Researcher: The target is a Thermotogota ribosomal protein eL8/eL30/eS12/Gadd45 domain-containing protein: MNEKKILSYLGFARKANRIVFGKEMIRSYLRENRRKKVLIVASDTSDSIKLDWRKRCQSHGAFYVELEHTNKLNLARAVGLNNISAIGITDEGLAAEIIKLVRPGGEDNAKDQSV

The starting antibody Fv, numbered sequentially along each chain, is: VH: EVQLVESGGGLVQPGGSLRLSCAASGFKFMLNKMNWVRQAPGKGLEWVGEIDPLSDPTTTHYAESVKGRFTISRDDSKNSLYLQMNSLKTEDTAVYYCARFNPNIYIVGKKDGGKDPWGQGTTVTVSS VL: DIVMTQTPLSLSVTPGQPASISCKSSQSLVNEHGNTHLNWVLQKPGQSPQRLIYEAEYRDSGVPDRFSGSGSGTDFTLKISRVEAEDVGVYYCMQGRELPTFGQGTKLEIK

Predicted starting complex, target first:
Amino acid sequence: MNEKKILSYLGFARKANRIVFGKEMIRSYLRENRRKKVLIVASDTSDSIKLDWRKRCQSHGAFYVELEHTNKLNLARAVGLNNISAIGITDEGLAAEIIKLVRPGGEDNAKDQSV
Amino acid sequence: EVQLVESGGGLVQPGGSLRLSCAASGFKFMLNKMNWVRQAPGKGLEWVGEIDPLSDPTTTHYAESVKGRFTISRDDSKNSLYLQMNSLKTEDTAVYYCARFNPNIYIVGKKDGGKDPWGQGTTVTVSS
Amino acid sequence: DIVMTQTPLSLSVTPGQPASISCKSSQSLVNEHGNTHLNWVLQKPGQSPQRLIYEAEYRDSGVPDRFSGSGSGTDFTLKISRVEAEDVGVYYCMQGRELPTFGQGTKLEIK
């Protein structure tokens, strides 16, 4: 998975004011009756917090994307913020592109030889 | 690399008991729902049961054909899945697979989603 | 339990020709969020099963693009645009909407 491309999409979403961050704002976002919900979680987030976000994403029909090589510091820098472990995306177009990129066998299936 | 390896199969008499194990590696076992599936000789696939850590609380579910006789458990510290089979019948004769299904596309992480989602199987023969 | 019915149960195809397998469920496989819980699984001779298609239409990693899945609700189709010798085996549809159940399987052979 190309995490740099995901971070670029997050940067675009931030500039357009189409991200949500912070525990309560993300919880509210996940409860919305919205299509193509995506939650991006930093690699060094604790397992208990990851499990909680996965359960909530499952309950509310959202995609859970766990970054492998991007920690909280680098995730926050990509969107010009501090102290961010998870980011939701409110732009359906960018969310759809991320979903397409991360699902098993997605955009990089035929082109990615190093999986 | 994702790997699932079953063990513990063998020959047992009707009414007997057997415990199967599944050793998992290459993914975060504690975050994943795990399944047992069986295949009787010359027959199709039959789901046996699941254990779901994403349910609150952690829950198990079973096919009607095994309910009350089989128990699924897991040990996250050992990355291991277990199937305790009691009151075995000749109809339980099958190859038993452990599997990590990913039916829920809402949970995506590292690109390990299709690789080795099934073990190689362990054979249980119930015969007198 | 949701019953999964496959047709045909056996299919013999000349190499290079298309193949089509139908799967029907006794109840809708679409959940309250619009997701379709239908998978296609292939078991090649002497091998364990492997996932081929998930969510009715998405190919798993490493699955050739000659495989495609389609359908909605209760009616689903797996198509192979050009059958190759390596495609032989038994194809199962499986639902995950409720407690998982499998179709009977479709054995694909080369003529």

Modeller: All structures and binding effects here are computed rather than measured.

Researcher: VH K111 grazes target M1, and VL Y58 rests against target R103. Would VH K111H with VL Y58Q strengthen the grip?

Modeller: No, predicted binding stays roughly where it was, and the baseline stands. VH H111 grazes target E66, while VL Q58 only brushes target R103 and N109. A new salt bridge from VL E55 to target R103 may offset the lost aromatic packing.

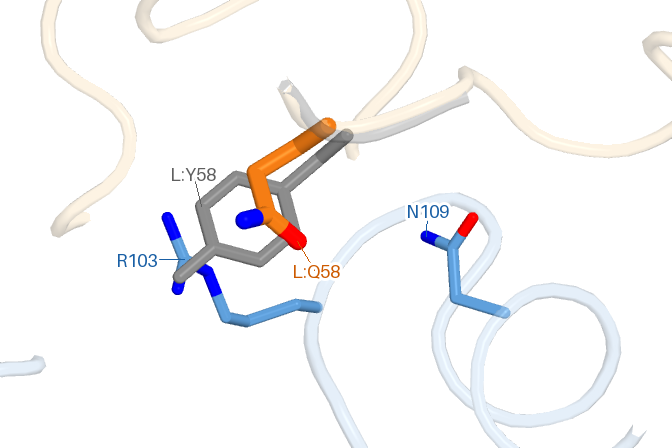
VL Y58Q beside target R103 and N109, with the old side chain gray, the new one orange and target residues blue. In every panel, a dashed line is a polar contact in that particular model; some don't hold up in repeat predictions, and the text doesn't count them.

Researcher: VH V108 makes backbone hydrogen bonds with target Y64 and E66 and touches V102. VL Y54 lies against target R103 and P104, bonding to the latter's backbone. What is your verdict on VH V108Y with VL Y54F: help, hindrance or neither?

Modeller: A predicted hindrance, so neither is kept. No reliable pose emerges. Tyrosine may crowd the valine's site, and phenylalanine lacks a hydrogen-bonding hydroxyl, but their effects cannot be separated.

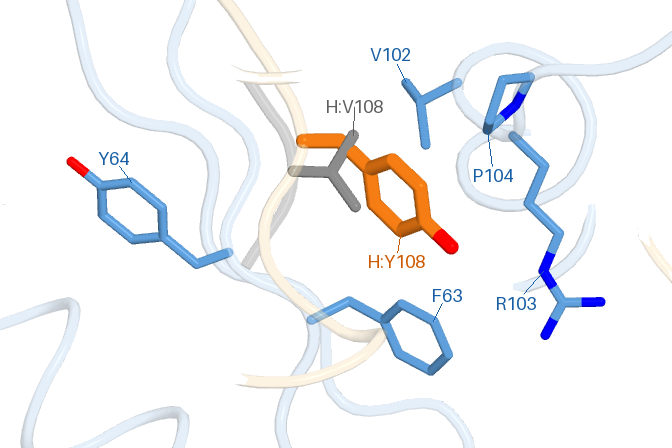
VH V108Y with target F63, Y64 and V102.

Researcher: VH L31 touches target L51 and R54, with a backbone hydrogen bond to the arginine, which VH I107 also contacts. True or false: VH L31I with VH I107M would cost some binding.

Modeller: True, binding is predicted to fall, and the baseline stays. Altered branching could disturb the fit around target R54, but there is no trustworthy pose to confirm it.

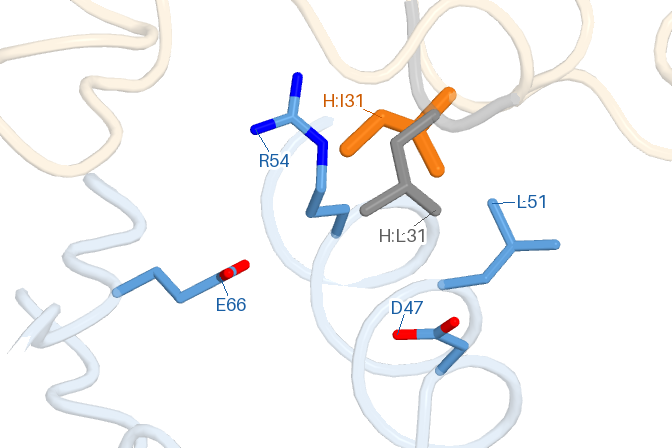
VH L31I with target D47, L51 and R54.

Researcher: VH G113 has no stable target contact, and VL Y58 lies against target R103. Rate VH G113R with VL Y58L: helps, hurts or neutral?

Modeller: Hurts, by prediction, so both are dropped. The pose is too uncertain to assign contacts. Losing glycine's flexibility or tyrosine's flat face might matter, although the variant with VL Q58 manages without that ring.

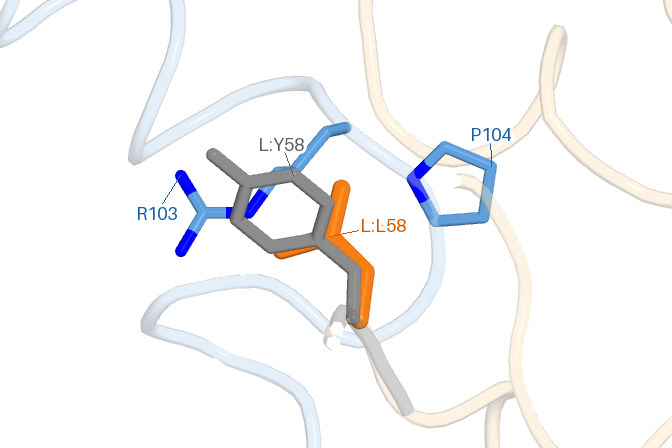
VL Y58L near target R103 and P104, with the variant laid onto the baseline's pose.

Researcher: VH L31 sits against target L51 and R54. VH Y106 touches target A62 and F63 and pairs with Y64's backbone. Does the VH L31Y, VH Y106M variant lose affinity?

Modeller: No, predicted affinity is preserved, leaving the baseline unchanged. VH Y31 keeps the packing but loses the backbone bond. VH M106 meets target F63, V102 and R103 and pairs with the Y64 and E66 backbones, while VH D52 gains a hydrogen bond to target Q58. Gains and losses plausibly cancel.

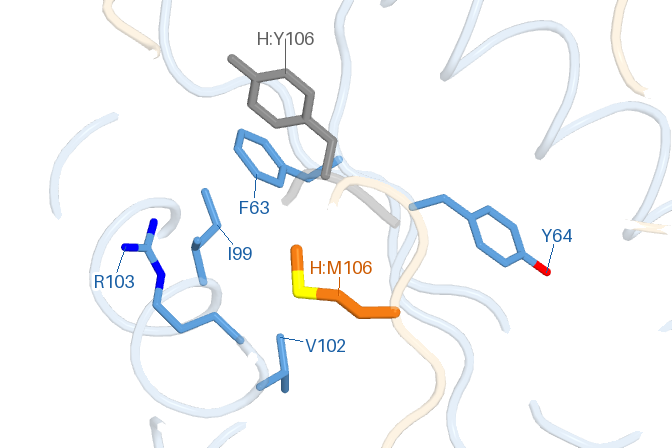
VH Y106M among target F63, Y64, V102 and R103, with the old binder laid onto the new pose.

Researcher: VH G109 skims target M1 and E66. VL H33 contacts target H60 and G61 and bonds to S59's backbone. Is the VH G109T, VL H33Y variant predicted to be the better binder?

Modeller: Yes, predicted better, and it becomes the baseline. VH T109 lightly touches target R54, Y64 and E66. VL Y33 retains the packing and now bonds to target H60's backbone. The larger ring may cover this helix end better, though either substitution could be responsible.

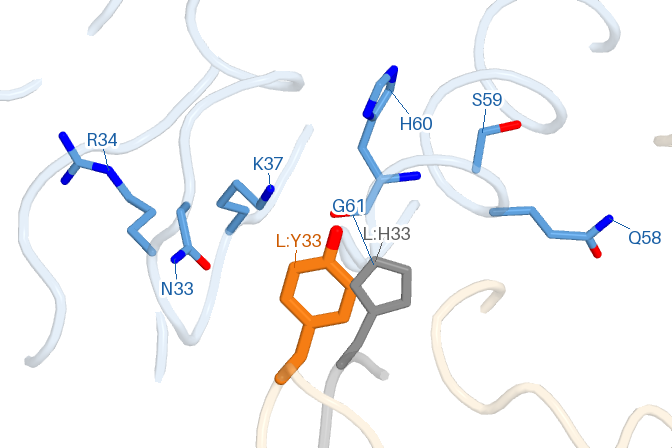
VL H33Y beside target S59, H60 and G61.

Researcher: VH L31, in CDR-H1, meets the target helix at L51 and R54. Would VH L31W strengthen the grip?

Modeller: No, modelled binding hardly moves, so leucine stays. Tryptophan spans target D47, K50, L51 and R54, but VH L54 loses contact with target R54. This surface seems to accept extra bulk without rewarding it.

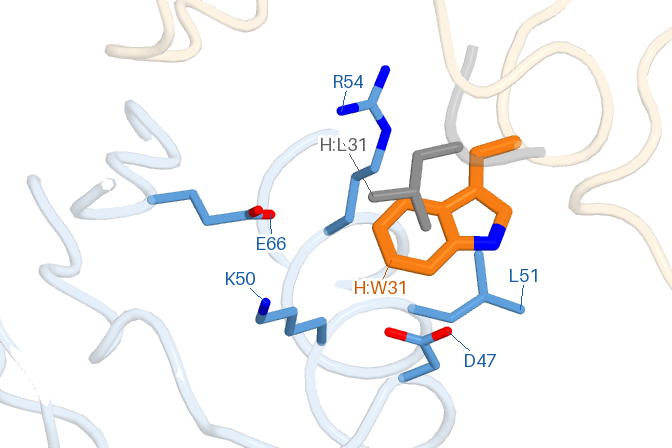
VH L31W with target D47, K50, L51 and R54.

Researcher: VH D112, in CDR-H3, makes no lasting contact with the target. Your verdict on VH D112F: help, hindrance or neither?

Modeller: A hindrance in the predictions, so aspartate remains. Phenylalanine finds no steady partner either, and VH Y106 loses its backbone bond with target Y64. Replacing a charge with a hydrophobic ring may unsettle the loop indirectly.

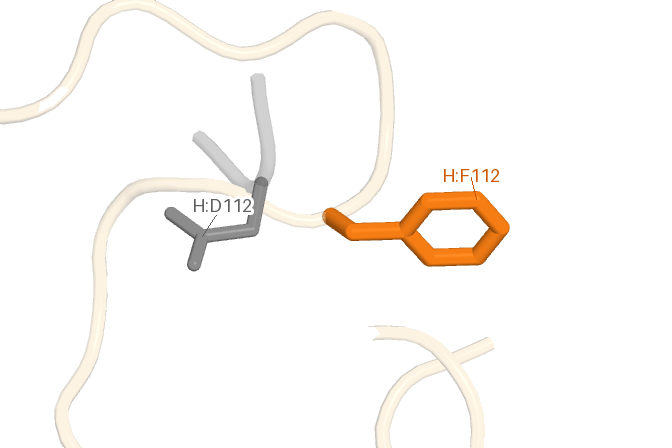
VH D112F, with no target residue near enough to draw.

Researcher: VH I105 leans on target F63. True or false: VH I105V would cost some binding.

Modeller: True, computed binding drops, and isoleucine is retained. Valine makes no persistent target contact, and VH L54 parts from target R54. Being one carbon smaller, valine probably cannot reach the aromatic ring.

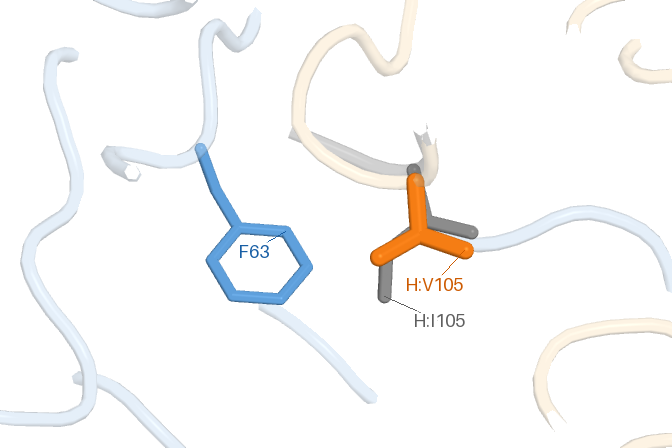
VH I105V beside target F63.

Researcher: VH L31 contacts target L51 and R54, while VL Y33 covers target H60 and G61 and bonds to H60's backbone. Rate VH L31Y with VL Y33F: helps, hurts or neutral?

Modeller: Neutral, as modelled, so the baseline holds. VH Y31 keeps leucine's contacts and adds a hydrogen bond to target D47, which loses its salt bridge with VH K28. VL F33 keeps the packing without the hydrogen bond, suggesting that the ring matters more than its hydroxyl.

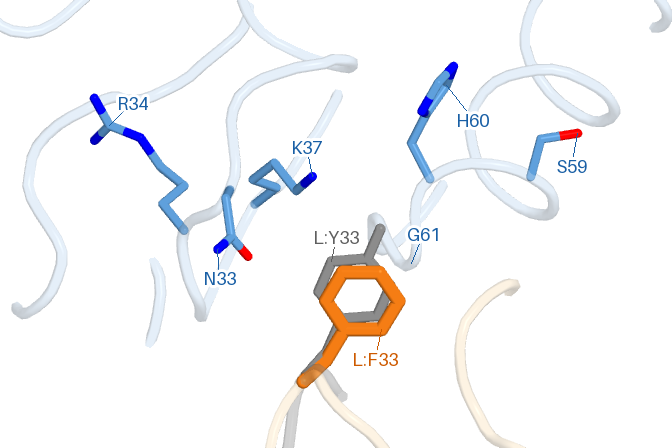
VL Y33F beside target S59, H60 and G61.

Researcher: VH N102 brushes target Q58. VH Y106 currently touches target G61 and A62 and pairs with Y64's backbone. Does the VH N102L, VH Y106F variant lose affinity?

Modeller: No, it gains predicted affinity and is the new baseline. VH L102 grazes target R54, and VH F106 settles against target R54, Q58 and Y64. VH I105 takes over the backbone bond to target Y64 and reaches A62, while VH L31 adds target D47. Contacts lapse between VH L54 and target Q58, and between VH V108 and target V102. Together, the less polar side chains may let CDR-H3 sit better along the target strand.

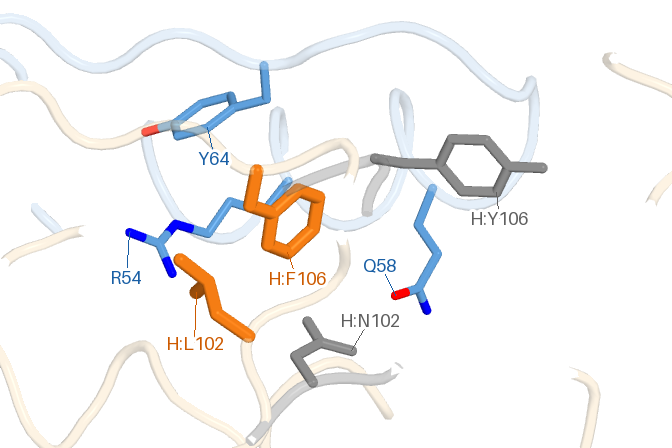
VH Y106F and VH N102L near target R54, Q58 and Y64, with the old binder laid onto the new pose.

Researcher: VH P103 skims target Q58. VH T109 now touches target M1 and L67 and hydrogen-bonds to E3 and the backbones of E66 and E68. Is the VH P103I, VH T109G variant predicted to bind better?

Modeller: No, predicted far worse, and it is discarded. Neither new residue holds a target contact. VH I105 loses its packing and its backbone bond to target Y64, although VH K28 gains a salt bridge with target E66. Removing threonine's hydroxyl and proline's rigidity together probably loosens the loop.

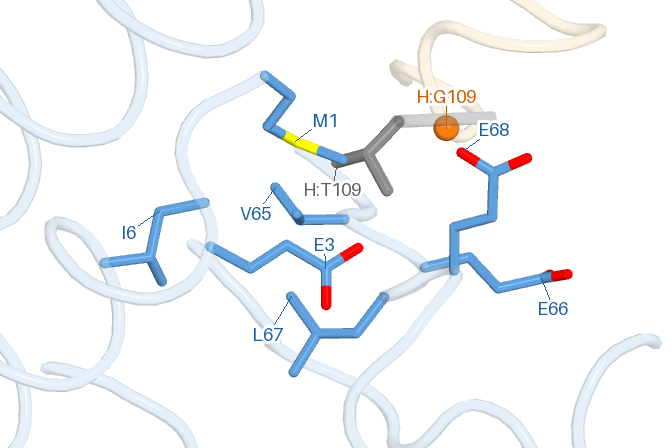
VH T109G with target M1, E3, E66, L67 and E68.

Researcher: VH G114, late in CDR-H3, only just reaches target P104. Would VH G114N strengthen the grip?

Modeller: Yes, predicted binding strengthens greatly, and this becomes the baseline. Asparagine rests against target P104, supplying a side chain where glycine has none. It may also steady the loop, since that contact alone seems modest for so large a gain.

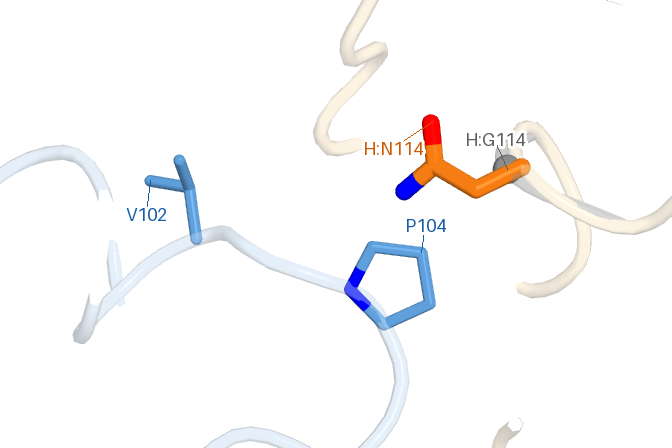
VH G114N near target V102 and P104.

Researcher: VH K28 forms a salt bridge with target D47. VH I107 now contacts target F63 and V102 and pairs with the Y64 and E66 backbones. Is VH K28F with VH I107L a help, a hindrance or neither?

Modeller: A large predicted hindrance, so neither is adopted. The pose shifts, with VH F28 grazing target R54 and VH L107 leaving the strand for that same arginine. VH F106 moves to target G61, F63 and Y64's backbone. VH M30 loses target D47, and VH L31 loses target K50 and its backbone bond to R54. The missing charge, the changed branching or both could be responsible.

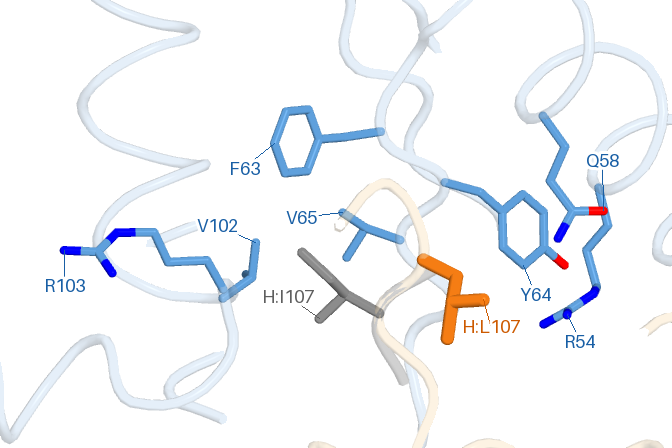
VH I107L with target R54, F63, Y64 and V102.

Researcher: Which design is best overall?

Modeller: The one carrying VH N102L, Y106F, G109T and G114N with VL H33Y, predicted to bind far better than the start: VH: EVQLVESGGGLVQPGGSLRLSCAASGFKFMLNKMNWVRQAPGKGLEWVGEIDPLSDPTTTHYAESVKGRFTISRDDSKNSLYLQMNSLKTEDTAVYYCARFLPNIFIVTKKDGNKDPWGQGTTVTVSS VL: DIVMTQTPLSLSVTPGQPASISCKSSQSLVNEYGNTHLNWVLQKPGQSPQRLIYEAEYRDSGVPDRFSGSGSGTDFTLKISRVEAEDVGVYYCMQGRELPTFGQGTKLEIK

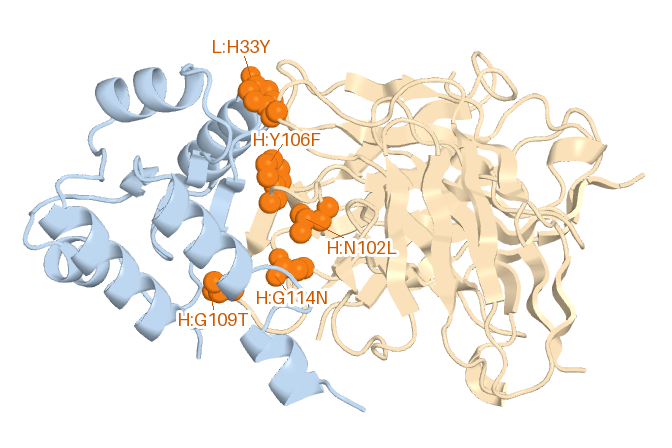
The whole final complex, with the target pale blue, the binder pale orange and side chains that differ from the start as orange spheres.

Researcher: What does this target want from a binder?

Modeller: The predictions favor a CDR-H3 whose backbone pairs with the target strand at Y64 and E66, through VH I105, I107 and T109. The isoleucines supply hydrophobic bulk against target F63, and threonine offers a hydrogen bond to target E3. Alongside them, aromatic VH F106 meets target R54, Q58 and Y64. Asparagine at VH 114, against target P104, is the only gain traceable to a single substitution.

Around that loop, the favored design places positive VH K28 by target D47 and hydrophobic VH L31 on the target helix, where larger rings bring no evident benefit. Aromatic VL Y33 covers target H60 and G61, while VL Y54 and Y58 meet target R103.

The predictions disfavor shortening VH I105 or putting phenylalanine at VH 112, even though that position has no steady contact. Paired substitutions also suggest caution about replacing VH K28, P103, I107 or T109, enlarging VH V108 or G113, or removing VL Y54's hydroxyl, though individual blame remains uncertain.